Biochemist: The target is a NUMOD4 domain-containing protein, with this sequence: MTNIVMTDEIWKDIEGYDGRYMVSNYGRVKNCQRNKLMSCSVKSATGYREVCLQHPIFGQKNLLVHRLVAFAFIPNPDNLPCVNHIDEVRSNSHSINLEWCTYQYNNEYSQSKVVMFISPLDEVVEVKCLRRFCRENNLDQSAMRLVLLGKRVQHKGWRSCNA

Our starting minibinder is: DDEDEEYRAFLLRIFEFLFERYRRTDDEDERRALIQRMKEVTRELAESLPREARRETLKLAEMDNESFMRFVEMVLGRPQ

Folding the sequences together gives this model.
Amino acid sequence: MTNIVMTDEIWKDIEGYDGRYMVSNYGRVKNCQRNKLMSCSVKSATGYREVCLQHPIFGQKNLLVHRLVAFAFIPNPDNLPCVNHIDEVRSNSHSINLEWCTYQYNNEYSQSKVVMFISPLDEVVEVKCLRRFCRENNLDQSAMRLVLLGKRVQHKGWRSCNA
Amino acid sequence: DDEDEEYRAFLLRIFEFLFERYRRTDDEDERRALIQRMKEVTRELAESLPREARRETLKLAEMDNESFMRFVEMVLGRPQ
């Protein structure tokens, strides 16, 4: 049964809450006393999905669902602080989409993918780390990301290869 | 009782202070001592709780150090 597979929904206790709450590998949270799913809202400022849990001594806490999933389902032997979303969709808390990582890795993850631009001189340029590239070339990383997504035509003459 | 609520708030502030020190030190002996102090504060907080919540809270203090700190990081930590 080694390949039962992340497609089945699996539920685990959220440790430290004495069986009061469970989290699934799909990023759902339930109140076990009421057997009811918890409302998990997406915070517009960050894009992260949050849930409000009650603890007898720490009180009401808004916790990040992707971190609850990672604590429950993903081993962290190196005690890394951050949880990265592999597909870069911050509301996708499915366990297969998550990995423990350093602060630096998490901040630079989207730039480690190879992307292609057309330069202001009409040359195709391969970019391996978008954040570093933008820093070194005085470009706005957010604007360059919008160009890649097809939501912006150009930034300082830089254009998408496929737009 | 207002006095009980103020004492609980004081204990929670102490807990958070201990956690802050824990995060800043590289000394393993100091880290271990800070964990024990956080567990002691947890036990003191349990004294102010109804019986069922008291039992739940005491279970936290009885966890091994790694599990206890994993929980503390989950609840009080702020990394993304």

Where does it sit?

Structural biologist: Across several target loops and the neighbouring helices and strands. Every structure and outcome here is computed by a prediction model, with no assay behind it.

Biochemist: Binder Phe71 rests against target Gly16, Tyr17, His55 and Phe58, while Glu73 grazes target Arg67 and Phe71. Estimate the effect of Phe71Tyr+Glu73Leu.

Structural biologist: It likely impairs binding severely. The model cannot place the variant reliably. The added hydroxyl may suit that packed site poorly, but either mutation could be responsible.

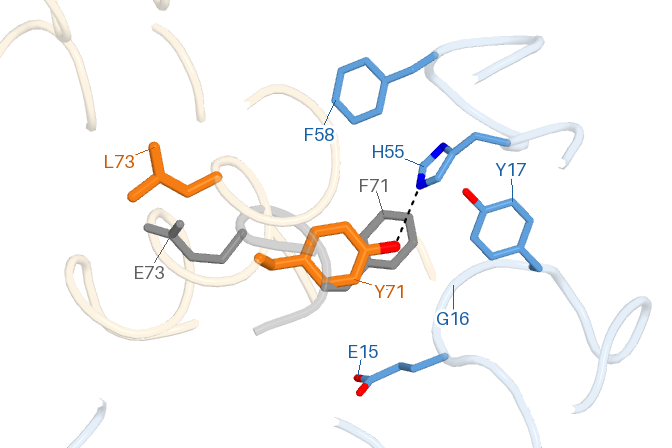
Phe71Tyr+Glu73Leu near target Tyr17, His55 and Phe58, with old side chains gray, new ones orange and target residues blue. Dashes in these pictures mark polar contacts in a single prediction; the description keeps to bonds found in a majority of the models.

Biochemist: Binder Glu56 forms a salt bridge with target Arg20 and touches Pro56 and the like-charged Asp18. Is binding gained or reduced with Glu56Leu+Phe71Ile?

Structural biologist: Sharply reduced, in the prediction. Leu56 retains only target Asp18, and Ile71 reaches only Glu15 and Gly16. Binder Lys59 also loses its salt bridge to target Asp18. Removing both a charge and an aromatic ring probably weakens the grip on these loops.

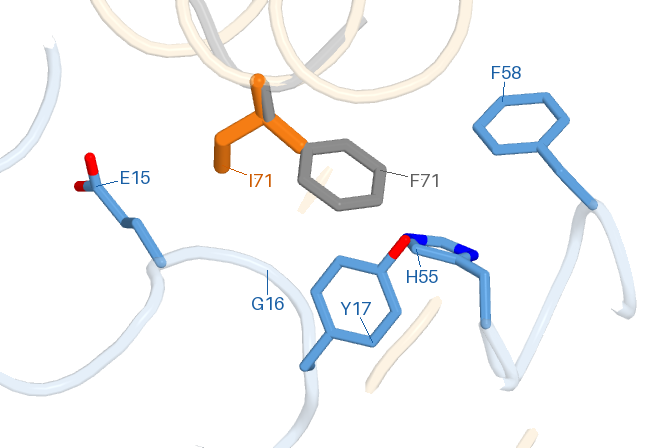
Phe71Ile near target Glu15, Gly16, Tyr17, His55 and Phe58.

Biochemist: Binder Thr57 lies against target Ile57. Characterise the effect of Thr57Val.

Structural biologist: Favourable: predicted binding improves, and this becomes the incumbent. Valine touches target Pro56 as well as Ile57, although binder Gln80 loses contact with target Tyr48. Replacing a hydroxyl with a methyl plausibly suits these nonpolar neighbours.

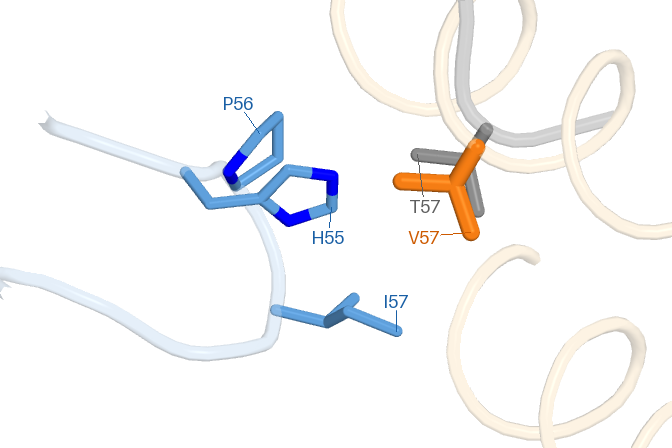
Thr57Val beside target His55, Pro56 and Ile57.

Biochemist: Binder Leu45 also meets target Ile57, and Pro79 touches target Leu64 and Arg67. What is your estimate for Leu45Met+Pro79His?

Structural biologist: Binding likely improves, so both carry forward. Met45 stays against target Ile57, while His79 contacts Pro81 and Tyr103, hydrogen bonding to the latter. Binder Gln80 regains target Tyr48. The tail may be better seated, though I cannot apportion the credit.

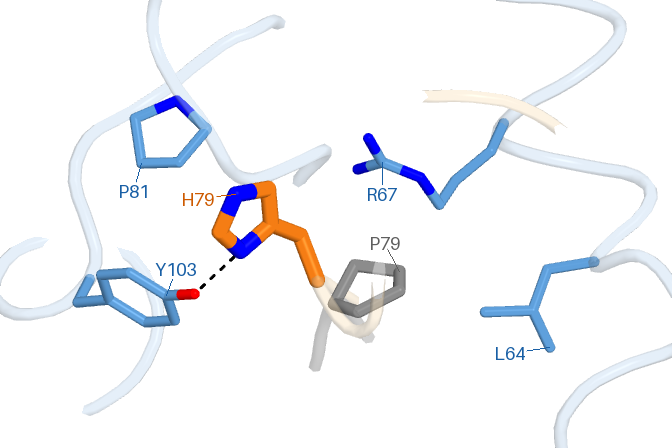
Pro79His among target Leu64, Arg67, Pro81 and Tyr103.

Biochemist: Binder Ala53 touches target Pro56, and Glu73 brushes target Phe71. Does Ala53Leu+Glu73Pro gain or lose binding?

Structural biologist: The model predicts a heavy loss and finds no convincing arrangement. Proline could disrupt the binder's fourth helix, or leucine could crowd target Pro56.

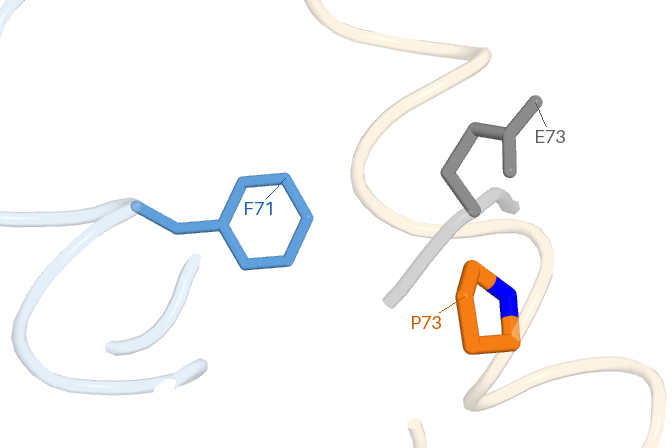
Glu73Pro near target Phe71, overlaid on the earlier design's pose.

Biochemist: Binder Val75 contacts target Tyr17 and Phe58, and His79 sits against target Pro81 and Tyr103. How would you characterise Val75Gln+His79Tyr?

Structural biologist: Very unfavourable: predicted binding suffers, with no dependable placement. A polar amide may fit badly against those aromatic rings, but the larger tyrosine could contribute too.

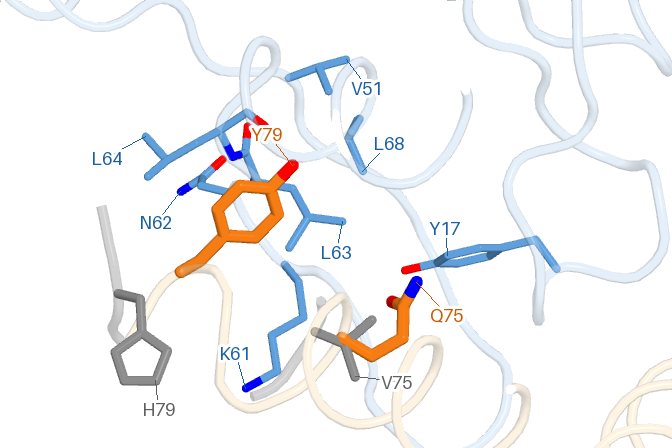
Val75Gln+His79Tyr overlaid on the earlier design's pose, near target Tyr17, Lys61, Leu63 and Leu64.

Biochemist: Binder Leu60 only skims target Gly16, His55 and Phe58. Estimate the effect of Leu60His.

Structural biologist: It likely impairs binding greatly. Histidine keeps just a faint contact with target Gly16. So small a contact change hardly explains the drop; perhaps leucine supports the binder's own packing.

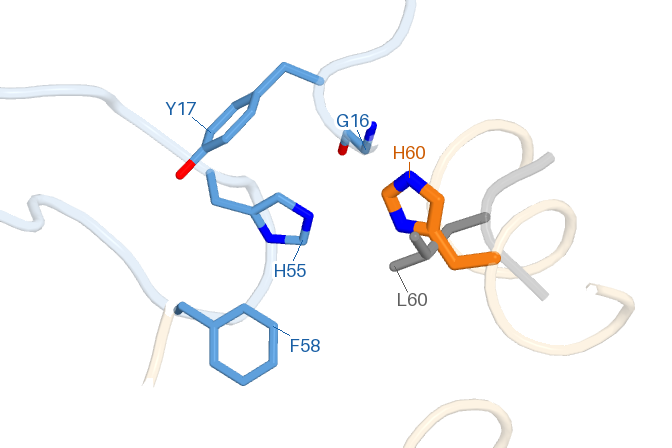
Leu60His near target Gly16, Tyr17, His55 and Phe58.

Biochemist: Binder Asp26 has no lasting target contact, and Glu56 pairs with target Arg20. Is binding gained or reduced with Asp26Ser+Glu56Gln?

Structural biologist: Predicted binding is reduced. Ser26 makes no lasting contact either, while Gln56 keeps target Asp18 but loses Arg20 and Pro56. The salt bridge may be worth more than relief from repulsion by Asp18, though the mutations are not separated.

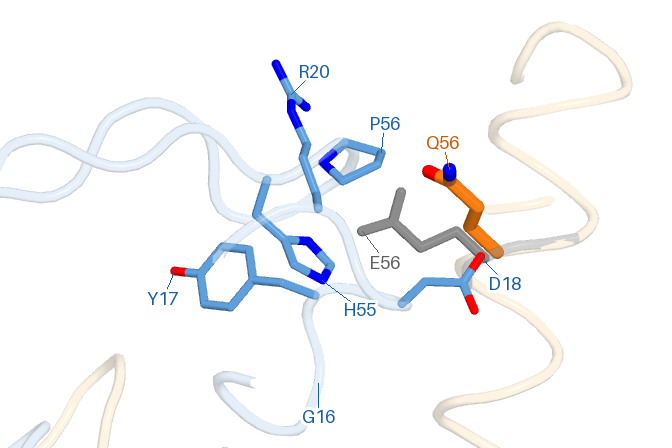
Glu56Gln near target Asp18, Arg20 and Pro56.

Biochemist: Binder Phe15 and Val75 both lean on target Phe58, with Val75 also touching Tyr17. Characterise Phe15Trp+Val75Glu.

Structural biologist: Strongly unfavourable for predicted binding, and the variant's position is uncertain. Extra bulk or a partly buried charge could each disturb the nonpolar cluster around target Phe58.

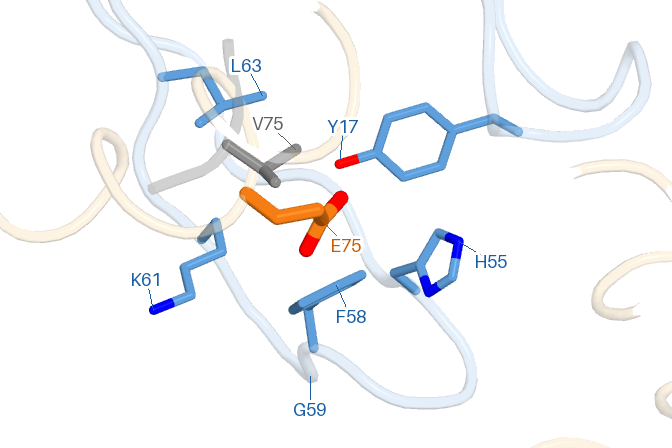
Val75Glu overlaid on the earlier design's pose, near target Tyr17, Phe58 and Lys61.

Biochemist: Binder Tyr7 has no steady target partner. Gln80 touches and hydrogen bonds to target Tyr48, with backbone bonds to His66 and Val83. Your estimate for Tyr7Arg+Gln80Asn?

Structural biologist: It likely improves binding and becomes the incumbent. Asn80 loses the hydrogen bond to target Tyr48 but still touches it and keeps Val83. The backbones of binder Asn80 and His79 now bond to target Arg67. The shorter amide may settle the tail, although Arg7, still without a partner, could help indirectly.

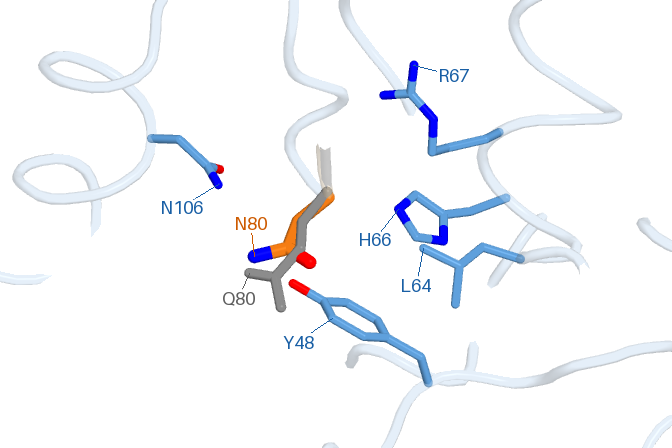
Gln80Asn near target Tyr48, His66 and Arg67.

Biochemist: Binder Leu49 grazes target Pro56 and Ile57. Binder Arg70 makes a salt bridge with target Glu15 and touches target Phe71. Gain or loss with Leu49Ile+Arg70Tyr?

Structural biologist: A large predicted loss. Ile49 brushes only target Pro56. Tyr70 keeps target Phe71 but gives up the salt bridge, and binder His79 loses its bond to target Arg67. The missing positive charge is a plausible cause, though untested alone.

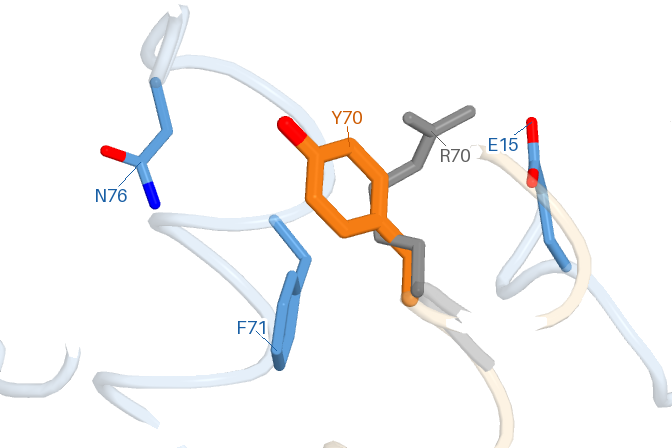
Arg70Tyr near target Glu15, Phe71 and Asn76.

Biochemist: Binder Ala53 rests on target Pro56, and Ser67 lightly touches target Glu15. Characterise Ala53Val+Ser67Asn.

Structural biologist: Unfavourable: modelled binding suffers. Val53 still meets target Pro56, but binder Glu56 no longer does, and Asn67 has no steady partner. As with leucine, extra bulk at binder position 53 may be awkward, but neither was tried alone.

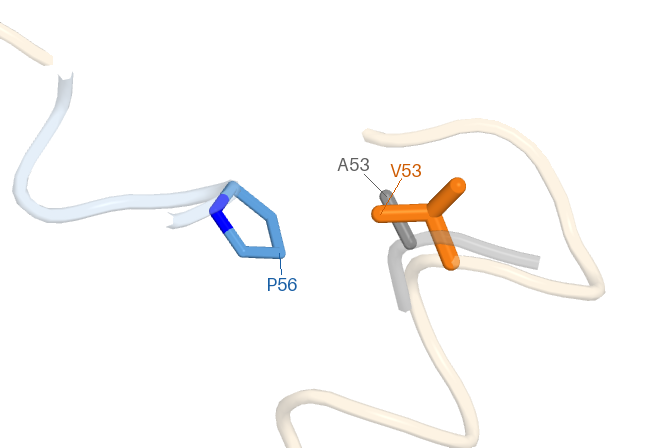
Ala53Val beside target Pro56.

Biochemist: Binder His79 contacts target Pro81 and Tyr103, with a hydrogen bond to Tyr103 and a backbone bond to Arg67. Estimate the effect of His79Phe.

Structural biologist: It likely maintains binding, so histidine stays. Phenylalanine loses the hydrogen bond to target Tyr103, keeps the other contacts and adds Cys82. Ring packing apparently can compensate for that bond.

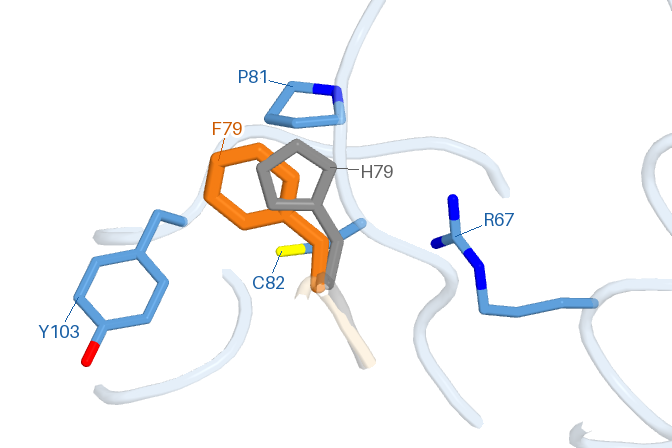
His79Phe among target Arg67, Pro81, Cys82 and Tyr103.

Biochemist: Binder Glu56 pairs with target Arg20, and Leu76 lies against target Phe58. Is binding gained or reduced with Glu56Thr+Leu76Phe?

Structural biologist: Greatly reduced, according to the model. Thr56 hydrogen bonds to target Asp18 but loses Arg20 and Pro56. Phe76 touches target Phe58 and Lys61, while binder Val75 loses Phe58. The new contacts seemingly cannot repay the lost salt bridge and altered packing.

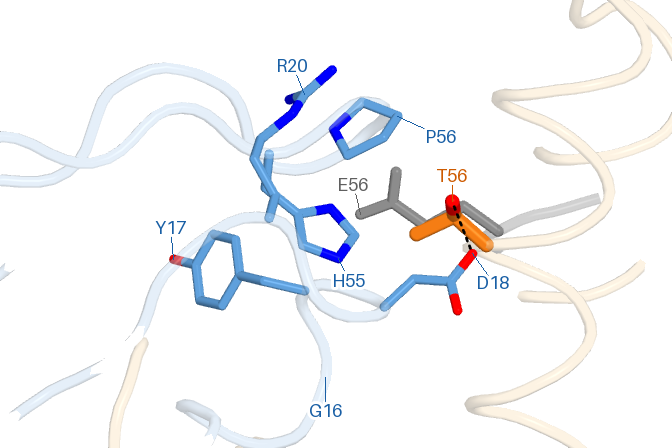
Glu56Thr near target Asp18, Arg20 and Pro56.

Biochemist: Binder Phe15 touches target Phe58, and binder Phe71 meets target Gly16, Tyr17, His55 and Phe58. Characterise Phe15Leu+Phe71Tyr.

Structural biologist: Highly unfavourable: predicted binding suffers, and no trustworthy complex emerges. Both variants carrying Tyr71 behave this way, which casts suspicion on its hydroxyl, although each has a second mutation.

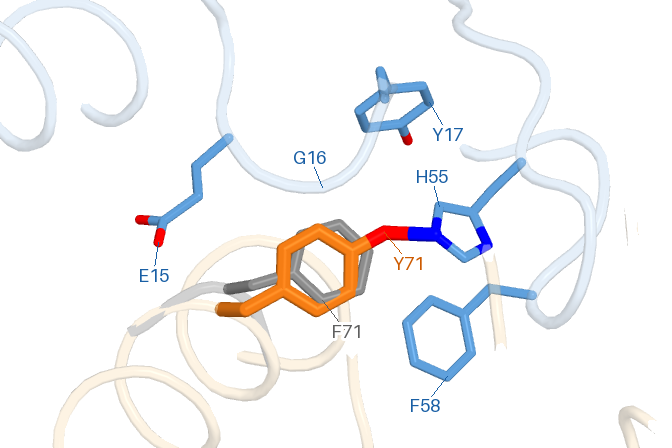
Phe71Tyr near target Gly16, Tyr17, His55 and Phe58.

Biochemist: Which design comes out best overall?

Structural biologist: The one with Tyr7Arg+Leu45Met+Thr57Val+Pro79His+Gln80Asn. It is predicted to bind far better than the start, with a confidently modelled interface. Its sequence is: DDEDEERRAFLLRIFEFLFERYRRTDDEDERRALIQRMKEVTREMAESLPREARREVLKLAEMDNESFMRFVEMVLGRHN

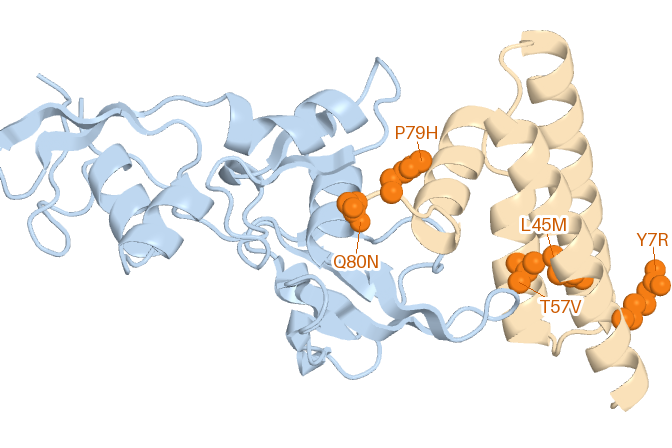
The final complex, with the target pale blue, the binder pale orange and side chains that differ from the start as orange spheres.

Biochemist: So what does this target want from a binder?

Structural biologist: The predictions favour a nonpolar core around target Tyr17 and Phe58, supplied by binder Leu12, Phe15, Phe71, Met74, Val75 and Leu76, with Leu60 retained nearby. Target Pro56 and Ile57 suit nonpolar partners, here binder Met45, a small Ala53 and Val57.

At the edges, they favour complementary charges: binder Glu56 for target Arg20, Lys59 for Asp18, and Arg70 for Glu15. The binder's tail does well with histidine or phenylalanine at 79, against target Pro81 and Tyr103, and with Asn80, whose backbone bonds to target Arg67 and Val83.

They argue against adding polarity to the core, resizing its aromatic rings, removing those salt bridges, enlarging Ala53 or putting proline in the fourth helix. Most of these warnings rest on paired mutations, so the blame on any one position remains an inference.